Fitting an antibody to a DUF3426 domain

How can an antibody grip a site made largely of β-strands, where aromatic and aliphatic side chains lie among polar groups that need hydrogen-bond partners? That is the problem posed by this DUF3426 domain-containing protein from Nitrosopumilus sp. Every structure and binding outcome here comes from computation, not from experiment.

Target sequence: MISASILPAAYAVESLDRLQVTSPRLADFRGNTVSENVIVNQLVVITANITNNQDISQDFVYIVQIKDSQNIIQYLNFFKAEVTPTKTFSPGVSWTPNISGKFVVEIYVWESFENPEPLSEFLTLNMTAS

Starting antibody Fv: VH: EVKLEESGGGLVQPGGSMKLSCAASGFNLGMFEEDWVRQSPEKGLEWVAEILNGNGEVAIHYAESVKGRFTVSRDDSKSSVYLQMNSLRAEDTGIYYCSGINFEYWGQGTLVTVSA VL: QVVLTQSPGIMSASPGEKVTITCSASSSVLFMYWFQQKPGTSPKLWIYSTSFLHSGVPARFRGSGSGTSYSLTISRMEAEDAATYYCQQAFSYPATFGGGTKLEIK

The predicted pose of the binder on its target:
């Protein structure tokens, strides 16, 4: 069975064409990109650019899950929004790491929790907190 | 340091209008949602409105109890969010908070009293 | 909209007691958030996404639940934990809060 930490993988190519998700990155509160080496007890923002390729509005949920080196979930949060036709929106969620170590950041963009159609391939980032 | 500071509350008569301001500092308003939440003894905490950044293209939402009477707006050049309240009613009385960054940061609140 | 019903409305606990506060949702939600508020201050995010402690929250706090039934637990009550606790969901529009649980120290 897939562990409690695993969100479903993307399954449908057509839904994957609705949104373009680019530039996954770590940032500070002002939106400046920061390195993957972050400071324990200092907040980091997880953001990406979400572009609506359609002529209609698209509801989505931006989901961020962060796992440590033992594959234990240390963070899970989400952001729900609607992006209008052809526009780009850069949602952010924030995490303050309270332990040092290496982490994998996973970013998922689904249509909704009720209809979890992936609207993009999921993305990953590495992060080291010290 | 992230900081949110509400202003503009006070006493107003039923049917009157009032505009609240929320000054934000220490973060890029454009990356996060901003919410108005009010608190009263009778209703507790009640979500009022949200505004998300986009270039004006992202949805703005209102609680049913305030639709048509309240308008939320933002001015990114002043790092501020506003709540225009019209046709005020006694049940709109409460402390109004500006909250941001997924409800992680809250201002100290501004009191709005609607009384004849 | 999702109505959140907290229980109990008011409770007292002695230092060292285990405390459990519940939050019942009128329809299923995926996540629950908890806020702590002390008199004269604004709410503080305490627990996010059901079970994750916000930064600075003592490890004696725990969040749990799923579907329509959620809880906040304090393993050993301390005097500083006396406050009002609110559950909140933002899973379904509109975001809603529970009515609060006032927790007092004996």
């Amino acid at each position: 069975m897939i562990s409690a930490s695993i969100l479903p993988a993307a399954y449908a190519v057509e839904s994957l064409d609705r949104l373009q998700v680019t530039s996954p990155r770590l940032a500070d509160f002002r939106g400046n990109t920061v390195s993957e080496n972050v400071i324990v007890n200092q907040l980091v923002v997880i953001t990406a650019n979400i572009t609506n390729n359609q002529d209609i509005s698209q509801d989505f949920v931006y989901i961020v899950q962060i796992k440590d080196s033992q594959n234990i979930i240390q963070y899970l949060n989400f952001f729900k929004a609607e992006v209008t036709p052809t526009k780009t929106f850069s949602p952010g969620v924030s995490w303050t790491p309270n332990i040092s170590g290496k982490f994998v950041v996973e970013i998922y963009v689904w249509e909704s929790f009720e209809n979890p159609e992936p609207l993009s391939e999921f993305l990953t980032l590495n992060m080291t907190a010290s | 340091e992230v900081k949110l500071e509400e202003s503009g509350g006070g006493l107003v008569q039923p049917g009157g209008s009032m505009k609240l301001s929320c000054a934000a500092s220490g973060f890029n308003l454009g990356m996060f949602e901003e919410d108005w939440v009010r608190q009263s003894p009778e209703k507790g905490l009640e979500w009022v409105a949200e505004i998300l950044n986009g270039n004006g293209e992202v949805a703005i939402h209102y609680a049913e109890s305030v639709k048509g009477r309240f308008t939320v707006s933002r001015d990114d050049s002043k790092s501020s969010v506003y709540l225009q309240m019209n046709s005020l009613r006694a049940e709109d009385t409460g402390i109004y908070y500006c909250s941001g960054i997924n409800f992680e940061y809250w201002g100290q609140g501004t009191l709005v009293t609607v009384s004849a | 909209q999702v109505v959140l019903t907290q229980s109990p409305g008011i409770m007292s606990a002695s230092p060292g007691e285990k405390v459990t506060i519940t939050c019942s949702a009128s329809s299923s939600v995926l996540f629950m958030y908890w806020f702590q508020q002390k008199p004269g201050t604004s709410p503080k995010l305490w627990i996010y996404s059901t079970s994750f402690l916000h930064s600075g929250v003592p490890a004696r706090f725990r969040g749990s639940g799923s579907g329509t039934s959620y809880s906040l637990t304090i393993s050993r009550m301390e005097a500083e934990d006396a406050a009002t606790y609110y559950c909140q969901q933002a899973f379904s529009y509109p975001a809603t809060f529970g009515g609060g649980t006032k927790l007092e120290i004996k």

H: and L: mark the antibody's heavy and light chains, and unprefixed residues belong to the target. Numbering is sequential along each chain. Each candidate is compared with the parent, the best design so far.

Q: In CDR-H2, H:E57 lies against K87, and its backbone hydrogen-bonds to T84. What does H:E57->S do?

A: The predicted effect is positive, and this becomes the parent. Serine bonds to the E82 backbone and touches F89, while H:G56 gains a backbone bond to T84. The shorter side chain may let the loop settle differently against the strand.

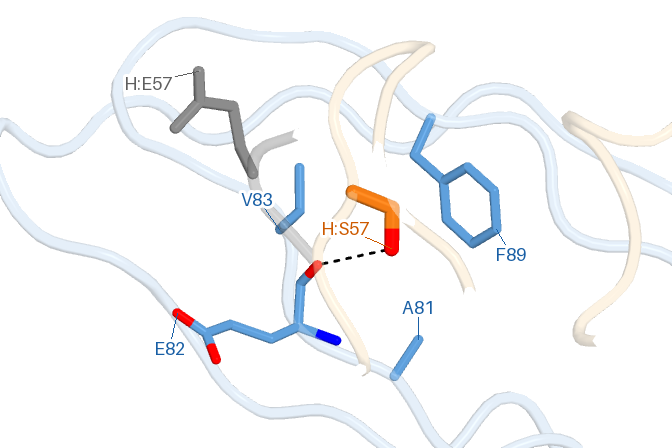
H:E57->S near A81, E82, V83 and F89, with the old side chain gray, the new one orange and the target blue. These views use one predicted model apiece and draw its polar contacts as dashes; some don't hold up in repeat predictions, and the text doesn't count them.

Q: H:F32 contacts F29, V45 and G92, H:G56 bonds to T84, H:I101 touches F29, and H:E104 bonds to S94. What follows from H:F32->W/H:G56->S/H:I101->L/H:E104->R?

A: The candidate is expected to reduce affinity greatly. Tryptophan loses G92, serine shifts to K87 and T88, leucine moves to S94, and arginine trades the S94 bond for contact with L43. No single edit can be blamed.

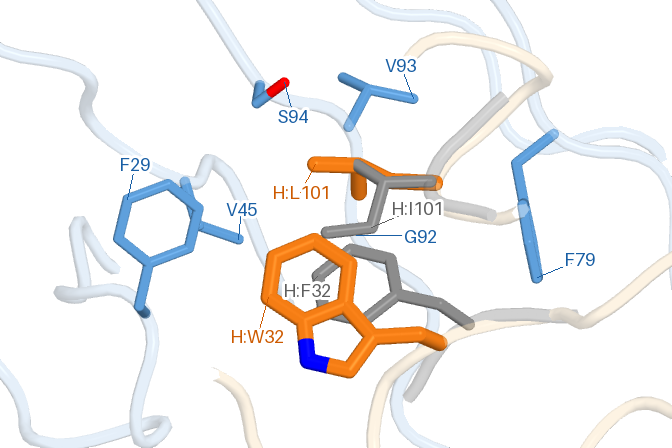
H:F32->W and H:I101->L with F29, V45, G92 and S94.

Q: H:E104 bonds to S94, while L:F91 in CDR-L3 touches F113 and bonds to K80 through its backbone. How does H:E104->R/L:F91->W fare?

A: The predicted effect is strongly negative. The modelled complex is too uncertain to assign contacts, so charge reversal and ring bulk remain only possible causes.

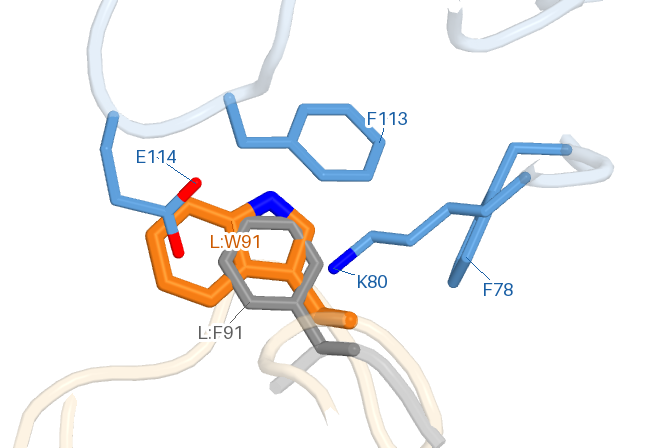
L:F91->W with F78, K80, F113 and E114.

Q: H:G56 bonds to T84, framework L:Y48 touches Y75, L:F52 covers I73 through L76, and L:A90 grazes F78 and K80. What about H:G56->E/L:Y48->L/L:F52->Y/L:A90->G?

A: These edits are expected to reduce affinity. Tyrosine keeps the old contacts, leucine adds N77, and the new glycine's backbone bonds to K80. Glutamate meets K87, but CDR-H2 loses its T84 and E82 bonds. That rearrangement may contribute, though it is not isolated.

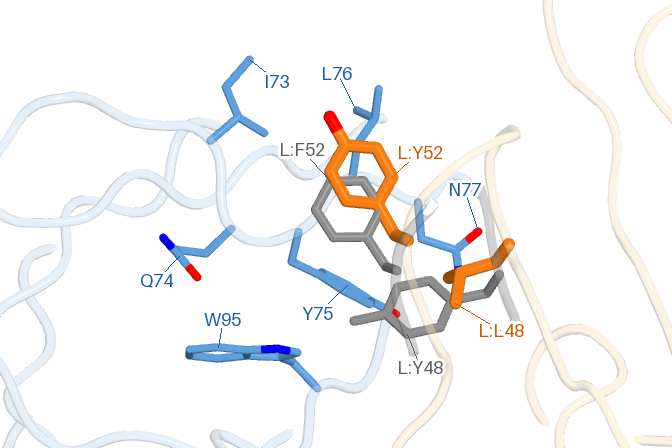
L:F52->Y and L:Y48->L along I73 through N77.

Q: L:A90 only skims F78 and K80. What does L:A90->L do by itself?

A: The predicted effect is neutral, so the parent stays. Leucine rests against F78 and L:S49 gains a bond to N77, while CDR-H2 loses its T84 and E82 bonds. Gains and losses may cancel.

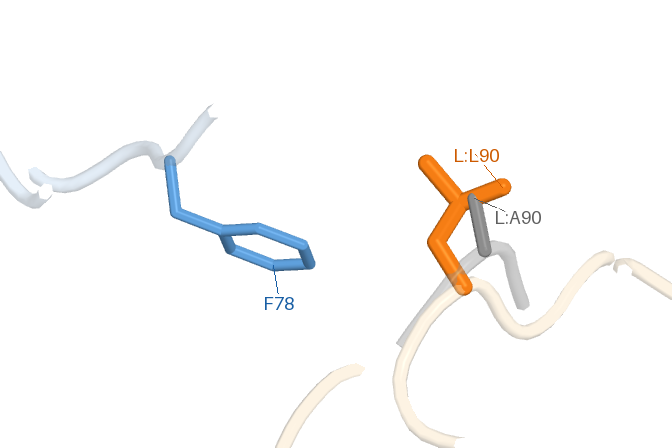
L:A90->L beside F78.

Q: H:N53 has no lasting target contact, and L:L30 in CDR-L1 touches F113. What comes of H:N53->L/L:L30->M?

A: The pair is expected to enhance affinity and is carried forward. The new leucine also lacks a stable contact, and methionine keeps F113. Its flexible chain might fit the ring better, but the contacts neither explain the gain nor separate the edits.

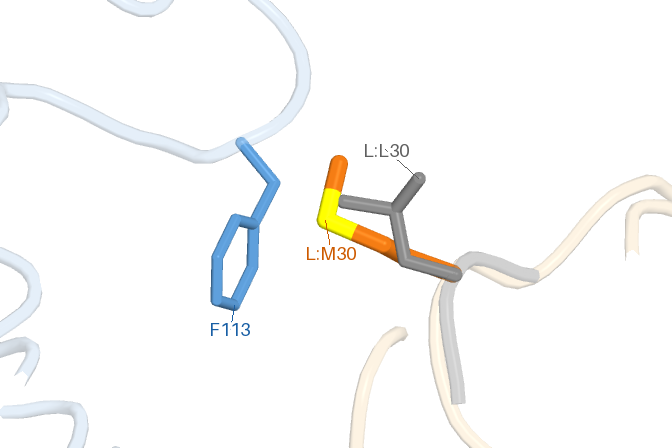
L:L30->M beside F113.

Q: H:F27 in CDR-H1 leans on F29, and H:E104 in CDR-H3 bonds to S94. What is the effect of H:F27->W/H:E104->G?

A: The predicted effect is negative. Tryptophan still meets F29, but glycine has no side chain to reach S94. That loss is a plausible cause, although the larger ring could also matter.

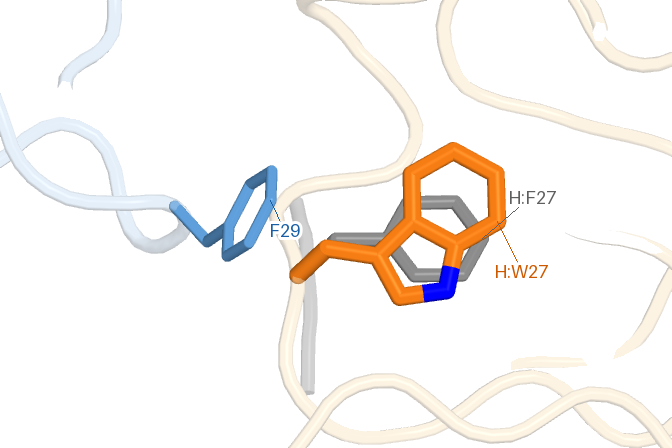
H:F27->W beside F29.

Q: H:E104 hydrogen-bonds to S94. What happens with H:E104->Q alone?

A: This edit is expected to reduce affinity. Glutamine keeps the bond, so the contacts do not explain the drop. Since the two side chains are similar in size, glutamate's charge probably matters, perhaps by making it a stronger acceptor for the serine hydroxyl.

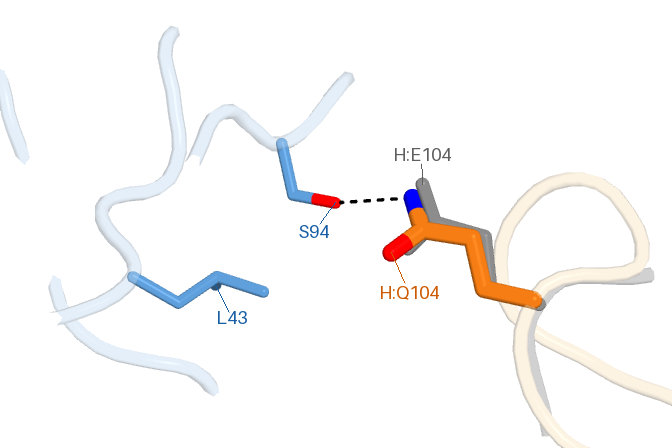
H:E104->Q with L43 and S94.

Q: H:Y105, at the end of CDR-H3, rests on F29. How does H:Y105->W compare?

A: Predicted affinity is about the same, and the parent stays. Tryptophan only brushes F29 and L43, suggesting that this contact contributes little.

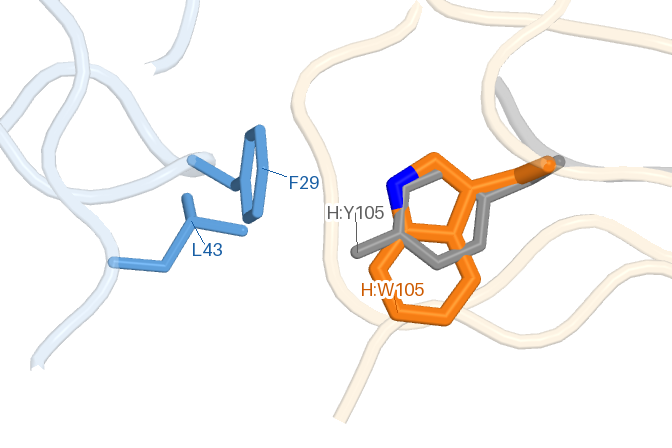
H:Y105->W with F29 and L43.

Q: L:F52 in CDR-L2 spans I73, Q74, Y75 and L76. What does L:F52->I do?

A: A strongly negative effect is predicted. Isoleucine holds Y75 and L76 but loses I73 and Q74. A broad, flat ring probably covers this stretch in a way that a branched chain cannot, consistent with tyrosine keeping these contacts earlier.

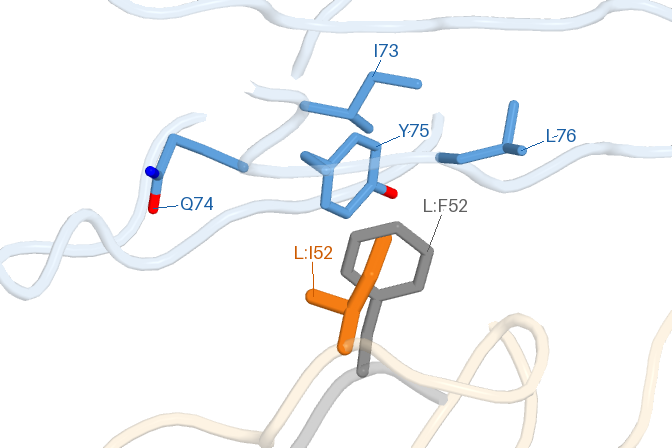
L:F52->I along I73 through L76.

Q: H:L52 contacts F79 and F89, H:V58 grazes E82 and T84, L:A90 grazes F78 and K80, and L:A95 has no regular partner. What results from H:L52->F/H:V58->S/L:A90->L/L:A95->Y?

A: The predicted effect is positive, and all four edits enter the parent. Phenylalanine adds A81 and P91. Leucine meets F78 and bonds to K80 through its backbone, while serine and tyrosine remain peripheral. Fuller coverage of the hydrophobic patch around F79 is a likely contributor, but only L:A90->L has been tried alone, with a neutral result.

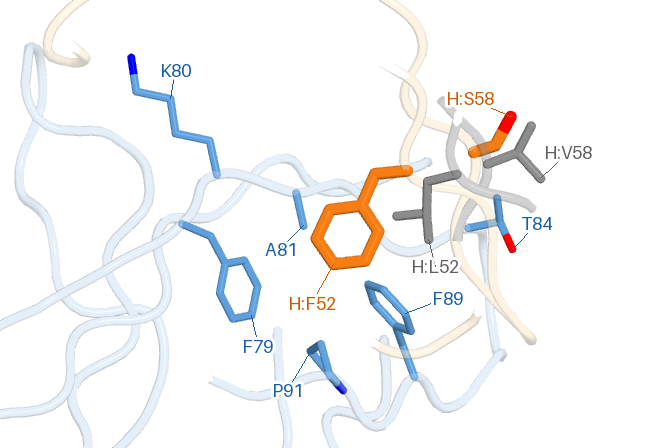
H:L52->F and H:V58->S with F79, A81, T84, F89 and P91.

Q: H:Y105 still contacts F29. What about H:Y105->L?

A: Essentially no change in affinity is expected, and the edit is not kept. Leucine makes no persistent contact, again suggesting that this position carries little of the interface.

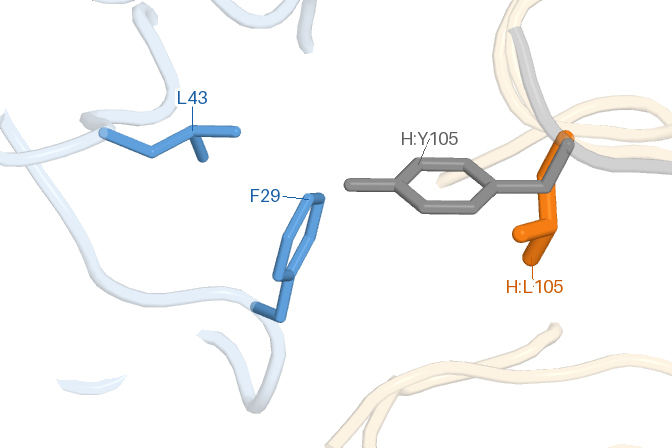
H:Y105->L with F29 and L43.

Q: H:M31 touches G31, T47 and P91 and shares a backbone bond with G92. H:F52 covers F79, A81, F89 and P91, H:S58 skims E82 and T84, and H:Y105 meets F29. How does H:M31->I/H:F52->A/H:S58->Y/H:Y105->W fare?

A: The combination is expected to reduce affinity. Isoleucine keeps the G92 bond but swaps its other partners for S90, and alanine retains only F79. Tyrosine gains a backbone bond to E82, and tryptophan just brushes F29. Lost packing at H:31 and H:52 is the likeliest cause, though neither edit is isolated.

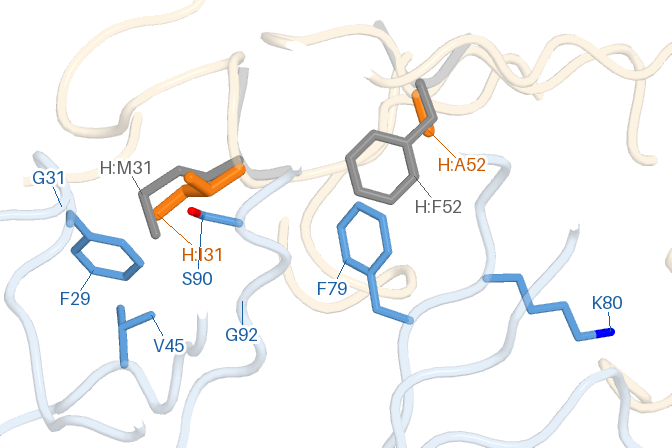
H:M31->I and H:F52->A with G31, F79, S90 and G92.

Q: H:Y105 touches F29, and L:Y93 in CDR-L3 lies against K80. What follows from H:Y105->P/L:Y93->K?

A: The predicted effect is strongly negative. Neither new residue holds a contact, and H:E104 loses its S94 bond. Since H:105 tolerates other replacements, proline may be distorting the backbone, lysine may be repelled by K80, or both.

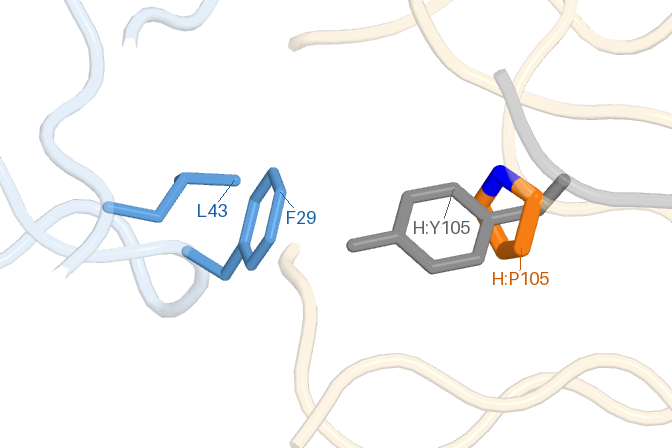
H:Y105->P with F29 and L43.

The best design overall carries H:L52->F/H:N53->L/H:E57->S/H:V58->S/L:L30->M/L:A90->L/L:A95->Y. It is expected to enhance affinity greatly over the start, and its modelled interface is confident.

Final sequence: VH: EVKLEESGGGLVQPGGSMKLSCAASGFNLGMFEEDWVRQSPEKGLEWVAEIFLGNGSSAIHYAESVKGRFTVSRDDSKSSVYLQMNSLRAEDTGIYYCSGINFEYWGQGTLVTVSA VL: QVVLTQSPGIMSASPGEKVTITCSASSSVMFMYWFQQKPGTSPKLWIYSTSFLHSGVPARFRGSGSGTSYSLTISRMEAEDAATYYCQQLFSYPYTFGGGTKLEIK

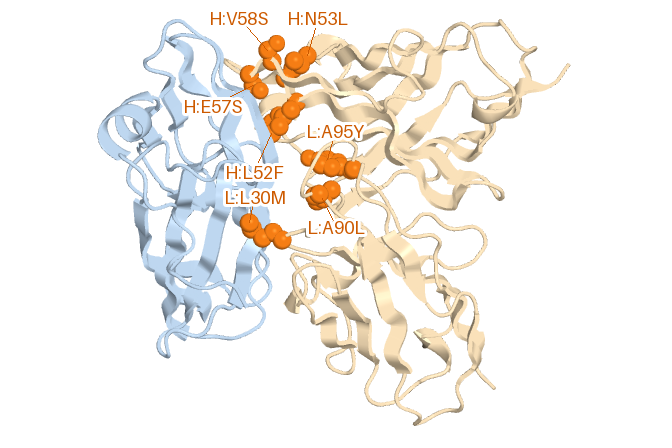
The final complex, with the target pale blue, the binder pale orange and the changed side chains as orange spheres.

What does this target want from a binder? The predictions most clearly favor an aromatic ring at L:52 across I73 through L76, glutamate at H:104 facing S94, and serine over glutamate at H:57. With less certainty, because the edits come in groups, they favor phenylalanine at H:52 over F79, A81, F89 and P91, methionine at H:31 and L:30, glycine at H:56, and tyrosine at L:93 beside K80. H:F27 and H:F32 stay against F29, and L:F31 and L:F91 against F113, while H:105 accepts tyrosine, tryptophan or leucine.

The predictions argue against replacing the L:52 ring with a branched chain or removing the negative charge at H:104. They also caution against shrinking H:52, and against combining proline at H:105 with lysine at L:93.